# Stepwise mutation of a nanobody against a nuclear transport factor 2 family protein

The target is a nuclear transport factor 2 family protein from Sphingobacterium.

Target sequence: MNQREEIVRNYIQAYNNFDVEGMVQHFSEDVVFENIQNGVTTDSLEGIEAFKEQAESAKSFFEDREQVISELHESSNLIEVRIQYTASLAMDISDTMKQGDKIELAGKSYFYFNDQNQVVKLQDLS

Starting nanobody, numbered sequentially along the chain: QVQLVESGGGLVQPGRSLRLSCAASGYISPSSTVAWYRQAPGKQRELVASIPTAPLIAYADSVKGRFTISRDNGKNTVYLQMNSLKPEDTAVYYCNVEDDDYWGQGTQVTVSS

Predicted structure:
């Protein structure tokens, strides 16, 4: 397992353990994050501090959450992971999304690296 | 004090699209829930779409599949893409940032032939 693959697997493990510091351990200071749903960027953040702030607040919305890697492919400066995502809500979000509701979906994440093996961009697609 | 300014509303025919923008005068925390609400004449204000956090997006059943909320934190801007507009979408649309309980002045959307 090469270093970049280890970084990605450690990010996923930290995510599953609600460990934000572990998630950003190898992020560059100017990292860019994008959430993409149905081909549309629905949220974009710039900088490690903005990412950490959102990641910390996100913890309160989930009673549990888990990403399971089904495939991992590396090319050039990019690692693509295909994931199976499960979670349950810790609180009501809307009239149709209530505490205890289960979320299951398949998705992908793209991790982009610089020459110092830092993550400079993360895209989550679903 | 953050001020929110909605724009992009107008008069359009059924089936057309509009893109609403909500510009904030200051920093919007990435941890803030952002939302769009609407109010039709004689009705209560209702939630249209919200982003509590990046992977969680809620839509009213009446707009699901037609509207898309998005957020560009670097530009302090929230968007609502409204496709396949219907006469029942006619309302004043309001942007909201829940953490600070701030509201904009609203932008009128009228869908009529």
């Amino acid at each position: 397992m090469n270093q970049r693959e280890e970084i990605v697997r450690n990010y996923i493990q930290a995510y599953n353990n609600f460990d934000v510091e572990g998630m950003v351990q190898h992020f560059s200071e100017d990292v860019v994050f994008e959430n993409i749903q149905n081909g549309v960027t629905t949220d974009s953040l710039e900088g490690i501090e903005a990412f950490k702030e959102q990641a910390e607040s996100a913890k309160s919305f989930f009673e549990d959450r888990e990403q399971v890697i089904s495939e991992l492919h590396e090319s050039s400066n990019l690692i693509e992971v295909r994931i199976q995502y499960t979670a349950s809500l810790a609180m009501d979000i809307s009239d149709t999304m209530k505490q205890g509701d289960k979320i299951e979906l398949a998705g992908k994440s793209y991790f982009y690296f610089n020459d110092q093996n830092q993550v400079v961009k993360l895209q989550d697609l679903s | 004090q953050v001020q929110l300014v909605e724009s992009g509303g107008g008069l359009v025919q059924p089936g057309r699209s509009l893109r609403l923008s909500c510009a904030a005068s200051g920093y919007i925390s990435p941890s803030s829930t952002v939302a769009w609400y609407r109010q039709a004449p004689g009705k209560q204000r209702e939630l249209v779409a919200s982003i509590p956090t990046a992977p969680l997006i809620a839509y009213a059943d009446s707009v699901k599949g037609r509207f898309t909320i998005s957020r560009d934190n670097g530009k302090n801007t929230v968007y609502l893409q409204m496709n396949s507009l219907k006469p029942e979408d006619t309302a004043v649309y309001y942007c909201n940032v829940e953490d600070d309980d701030y509201w904009g002045q609203g932008t009128q959307v009228t869908v009529s032939s």

All structures and binding outcomes here are computed predictions rather than measurements.

## Step 1. Pro55→Gly

Variant Pro55→Gly has far lower predicted affinity than the starting design, which remains the incumbent. In the binder's CDR2 loop, Pro55 hydrogen-bonds through its backbone to target Gln37. The variant cannot be placed reliably on the target; glycine could make the same bond, but may leave the loop too flexible.

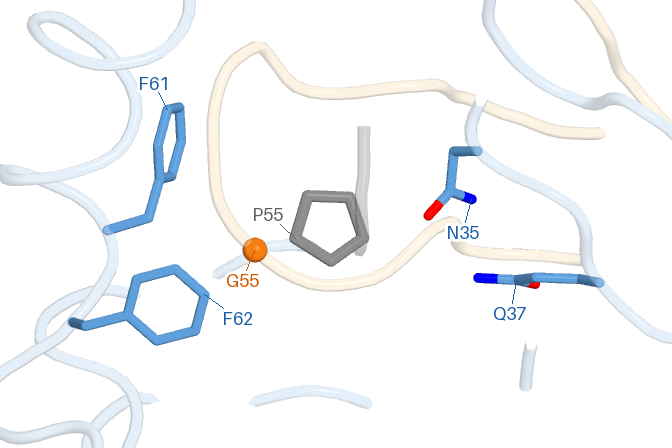
Pro55→Gly overlaid on the earlier pose, with the old side chain gray, the new residue orange, and target Asn35, Gln37, Phe61 and Phe62 blue. Only one of the repeated predictions is pictured each time, with dashes for its possible hydrogen bonds; the text follows the consensus of the predictions, so the two can differ.

## Step 2. Pro52→Lys and Leu56→Phe

Pro52→Lys with Leu56→Phe brings a large predicted loss in complex formation. Both original CDR2 residues rest against target Phe61 and Ile93, and Leu56 also reaches target Phe62 and Leu89. No dependable binding mode emerges for the variant. This hydrophobic patch may reject the charge, the larger ring or both.

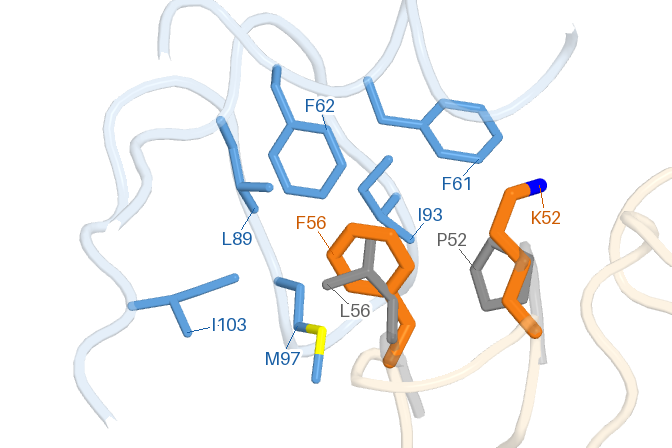
Pro52→Lys and Leu56→Phe with target Phe61, Phe62, Leu89 and Ile93.

## Step 3. Ala54→Pro and Ala58→Val

With Ala54→Pro and Ala58→Val, the modelled grip is tighter, and this variant becomes the incumbent. At CDR2 position 54, proline keeps contact with target Asn35 and Asp43 and adds Gln54, while giving up Phe33 and a backbone hydrogen bond to Asn35. Binder Val58 settles against target Ile93 and Ser94, which alanine only grazes. A stiffer loop or fuller packing could be responsible, but neither mutation is tested alone.

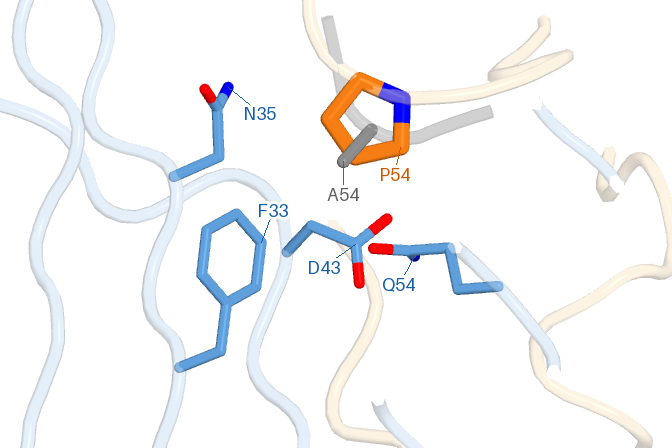
Ala54→Pro with target Phe33, Asn35, Asp43 and Gln54.

## Step 4. Tyr27→Phe and Val58→Phe

The variant carrying Tyr27→Phe and Val58→Phe has lower predicted affinity than the incumbent. Without its hydroxyl, CDR1 residue 27 loses its hydrogen bond to target Glu53. Binder Phe58 meets target Ser94 and Met97 but not Ile93, which binder Leu56 also releases. Either disruption could account for the decline.

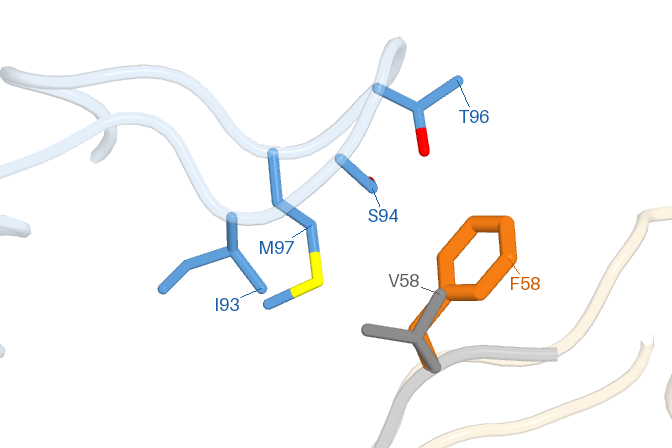
Val58→Phe with target Ile93, Ser94, Thr96 and Met97.

## Step 5. Pro30→Thr

Pro30→Thr makes essentially no predicted difference to complex formation and is not kept. In CDR1, Pro30 lies against target Leu45, Ala50 and Glu53. Threonine adds hydrogen bonds to target Glu53 and the backbone of Ala50 and Gln54, but these may merely repay the cost of removing water from polar groups.

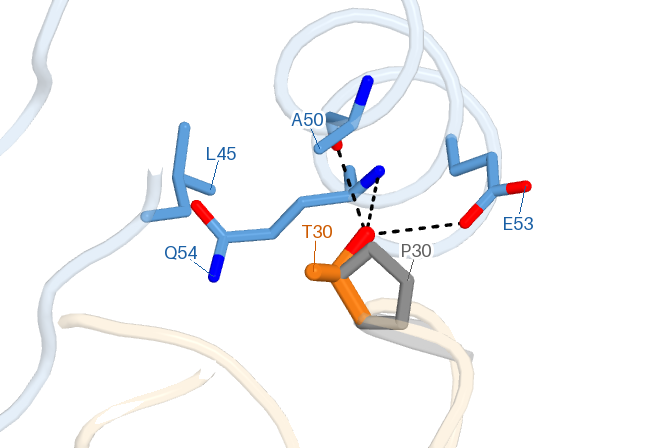
Pro30→Thr with target Leu45, Ala50, Glu53 and Gln54.

## Step 6. Pro30→Asn and Ser31→Gly

With Pro30→Asn and Ser31→Gly, the computed grip is neither tighter nor looser, so the incumbent stands. Binder Asn30 hydrogen-bonds to target Glu53 but loses Leu45, possibly an even trade. Its CDR1 neighbour, residue 31, only skims the target helix as either serine or glycine.

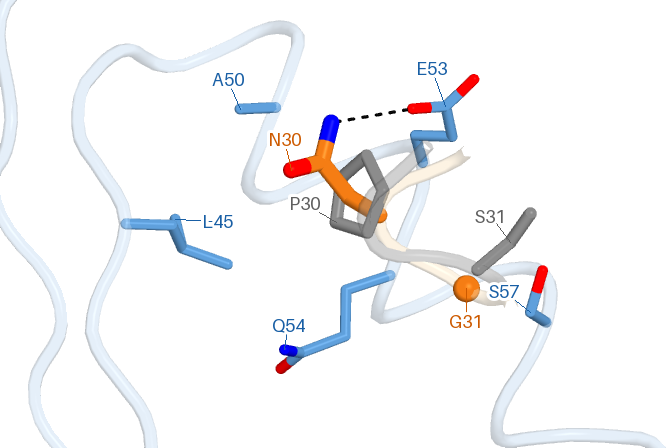
Pro30→Asn and Ser31→Gly with target Leu45, Ala50, Glu53 and Ser57.

## Step 7. Pro52→Leu and Pro54→Ala

Combining Pro52→Leu with the reversion Pro54→Ala gives lower predicted affinity. Leucine still meets target Phe61, while alanine keeps target Asn35, bonds through its backbone to Asp43 and loses Gln54. The binder shifts, gaining contacts at target Ser94 and Thr96 as its own Pro30 leaves target Leu45, Ala50 and Glu53. Removing two prolines may change how CDR2 seats the nanobody.

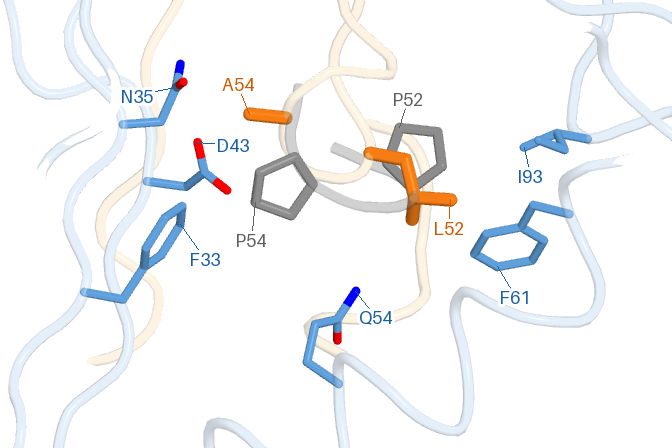
Pro52→Leu and Pro54→Ala with target Asn35, Asp43, Gln54 and Phe61.

## Step 8. Ser29→Lys

Ser29→Lys leaves predicted complex formation about the same and is not carried forward. In CDR1, Ser29 hydrogen-bonds to target Glu53, whereas lysine lies against it without forming a salt bridge. Binder Pro30 loses contact with that glutamate, but binder Ser31 now hydrogen-bonds to it, perhaps compensating.

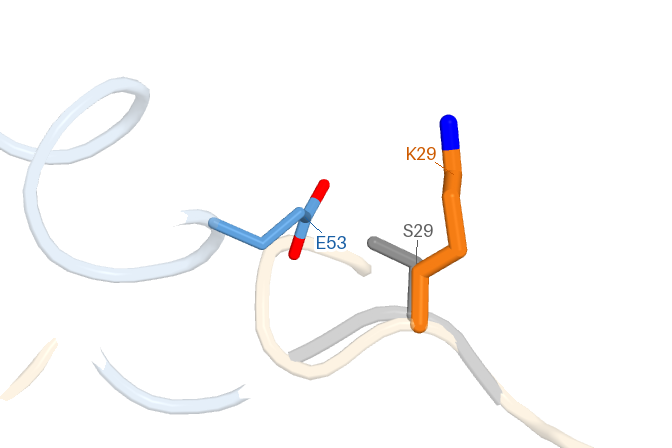
Ser29→Lys with target Glu53.

## Step 9. Ser31→Gly

The Ser31→Gly variant has a tighter predicted grip and becomes the incumbent. Glycine, like serine, only brushes the target helix, so its own contacts do not explain the gain. Elsewhere, binder framework residue Asn73 gains hydrogen bonds to target Asp43 and the Ser44 backbone, while binder Pro30 releases target Leu45. Glycine may let the binder settle differently, a benefit that Pro30→Asn apparently offsets in step 6.

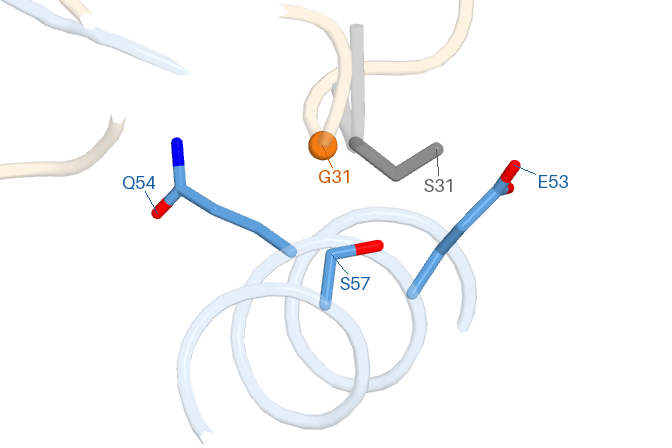
Ser31→Gly with target Glu53, Gln54 and Ser57.

## Step 10. Ser29→Gly and Pro52→Asn

For Ser29→Gly with Pro52→Asn, the predicted consequence is a large loss of binding. Glycine forfeits the hydrogen bond to target Glu53, and the polar asparagine keeps target Phe61 but loses Ile93. Binder Arg71 and Asn73 also lose their backbone pairing with target Ser44, which a new salt bridge from Arg71 to target Asp43 does not appear to offset. The two mutations' effects cannot be separated.

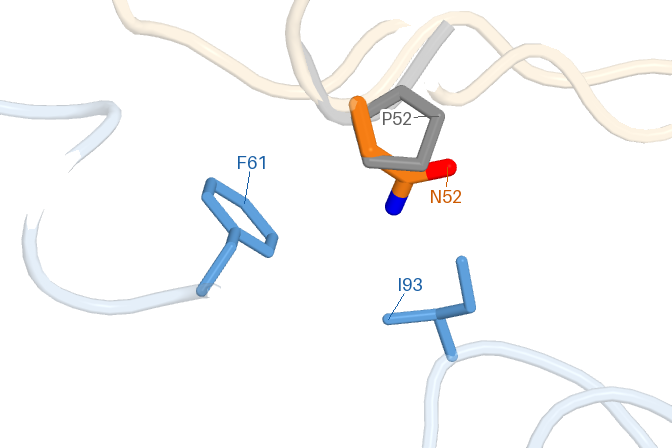
Pro52→Asn with target Phe61 and Ile93.

## Step 11. Pro55→Arg

Variant Pro55→Arg has predicted affinity similar to the incumbent's and is not adopted. Proline's contacts with target Gln37 and Leu105 give way to packing against target Tyr85 and a salt bridge with Asp124. Arginine may thus make up for the lost proline in a way that glycine cannot.

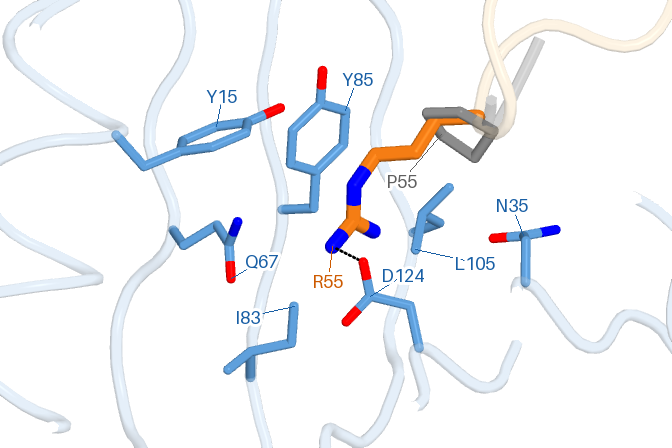
Pro55→Arg with target Tyr85, Leu105 and Asp124.

## Step 12. Ile51→Phe

Ile51→Phe leaves the modelled grip much as before, and the incumbent stays. The ring at this CDR2 position rests on target Thr42 and Asp43, which isoleucine hardly reaches. These polar strand residues probably offer little reward for added hydrophobic bulk.

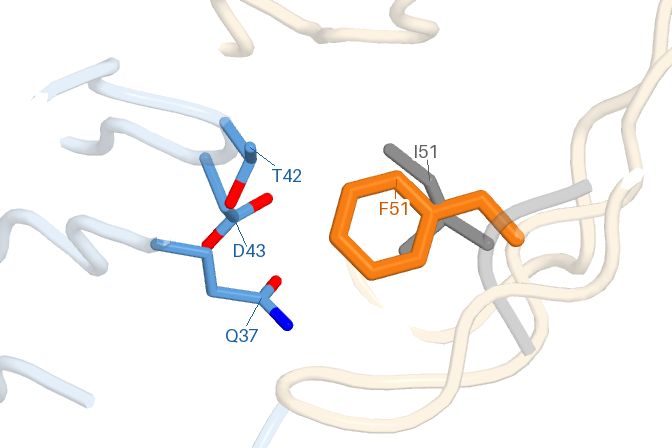
Ile51→Phe with target Gln37, Thr42 and Asp43.

## Step 13. Ser29→Val

Variant Ser29→Val has lower computed affinity than the incumbent. Valine's side chain cannot hydrogen-bond to target Glu53, and binder Tyr27 loses its bond there too. Unlike in step 8, the binder has no Ser31 to compensate, which may leave the glutamate short of partners.

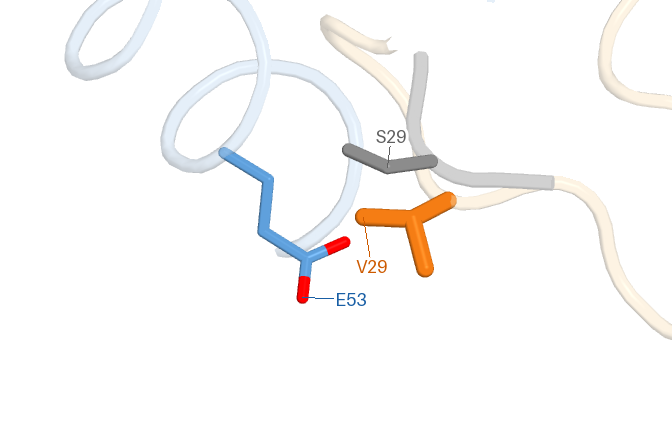
Ser29→Val with target Glu53.

## Step 14. Thr33→Trp and Pro52→Leu

Thr33→Trp with Pro52→Leu yields a predicted loss in complex formation. In CDR1, Thr33 grazes target Phe61, whereas tryptophan finds no stable partner. Leucine preserves proline's contacts with target Phe61 and Ile93, so the contacts leave the loss largely unexplained.

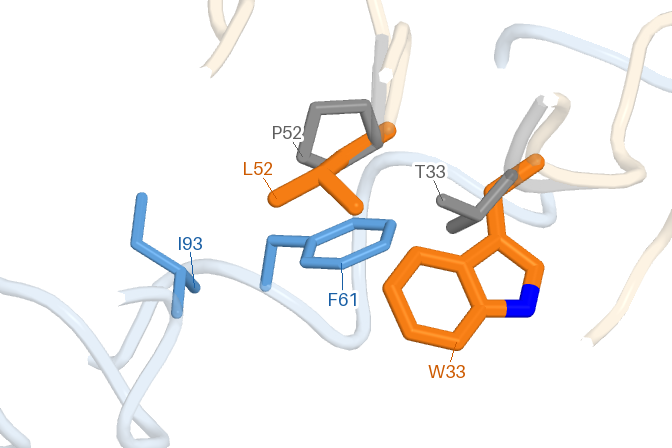
Thr33→Trp and Pro52→Leu with target Phe61 and Ile93.

## Step 15. Pro52→Ile and Ile57→Leu

With Pro52→Ile and Ile57→Leu, the expected grip is about unchanged, and neither mutation is kept. In CDR2, Ile52 maintains contact with target Phe61 and Ile93, and Leu57 reaches target Gln37 as well as Thr42, though binder Leu56 loses target Ile93. In this pairing, at least, proline at position 52 is replaceable.

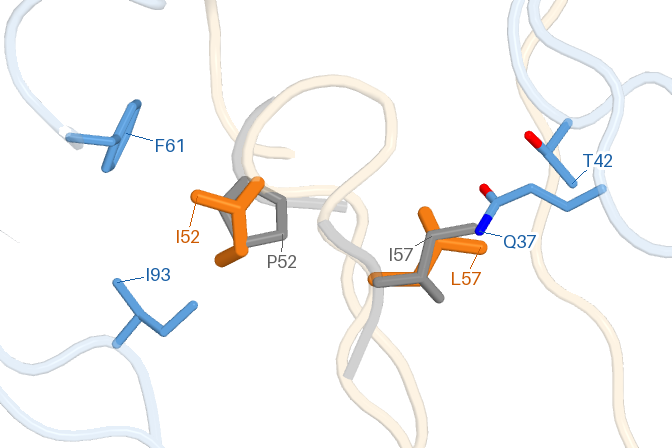
Pro52→Ile and Ile57→Leu with target Gln37, Thr42, Phe61 and Ile93.

## Step 16. Thr53→Ile and Ile57→Val

Thr53→Ile with Ile57→Val gives similar predicted affinity, so the incumbent holds. At CDR2 position 53, isoleucine retains target Ala58, Phe61 and Phe62 and extends to Gln54 and Ser57. The binder's shorter Val57 loses target Thr42, and the two effects may cancel.

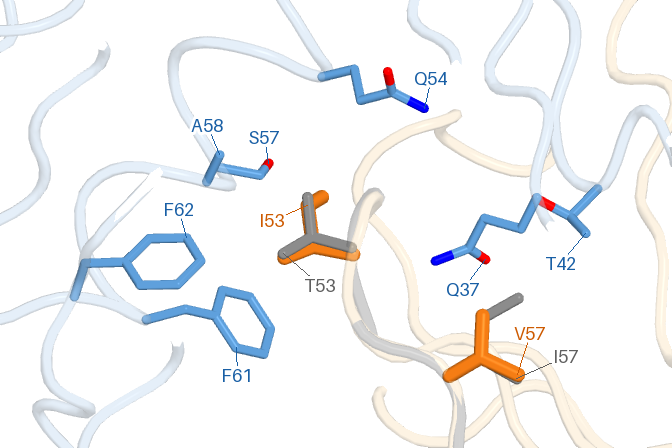
Thr53→Ile and Ile57→Val with target Thr42, Gln54, Ser57, Ala58, Phe61 and Phe62.

## What the predictions favor

The best design, from step 9, carries Ser31→Gly, Ala54→Pro and Ala58→Val. It is predicted to bind far better than the starting nanobody, with a confidently modelled interface.

Final sequence: QVQLVESGGGLVQPGRSLRLSCAASGYISPGSTVAWYRQAPGKQRELVASIPTPPLIVYADSVKGRFTISRDNGKNTVYLQMNSLKPEDTAVYYCNVEDDDYWGQGTQVTVSS

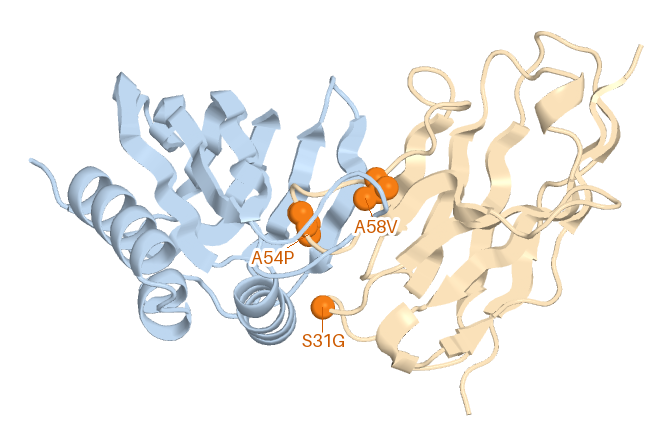
The final complex, with the target pale blue, the binder pale orange and side chains that differ from the start as orange spheres.

The predictions favor a firm CDR2 with compact, mostly nonpolar side chains. Binder Pro52, Thr53, Leu56 and Val58 cover the target's hydrophobic patch around Phe61, Phe62, Leu89 and Ile93, while binder Pro54 and Pro55 face the strand bearing target Asn35 and Gln37. In CDR1, they favor hydrogen-bond donors at positions 27 and 29 for target Glu53, followed by Pro30 and Gly31. The binder's framework also contributes, through backbone pairing of Arg71 and Asn73 with the target strand from Thr42 to Ser44.

The changes to avoid are glycine at binder position 55, valine at 29 and, probably, anything that unpairs the strand. Lysine, asparagine or leucine at 52 and aromatic bulk at 33, 56 or 58 are suspect, although each appears only in paired mutations. Extra contacts at positions 30, 51 and 53 are tolerated but bring no predicted gain in the variants tried.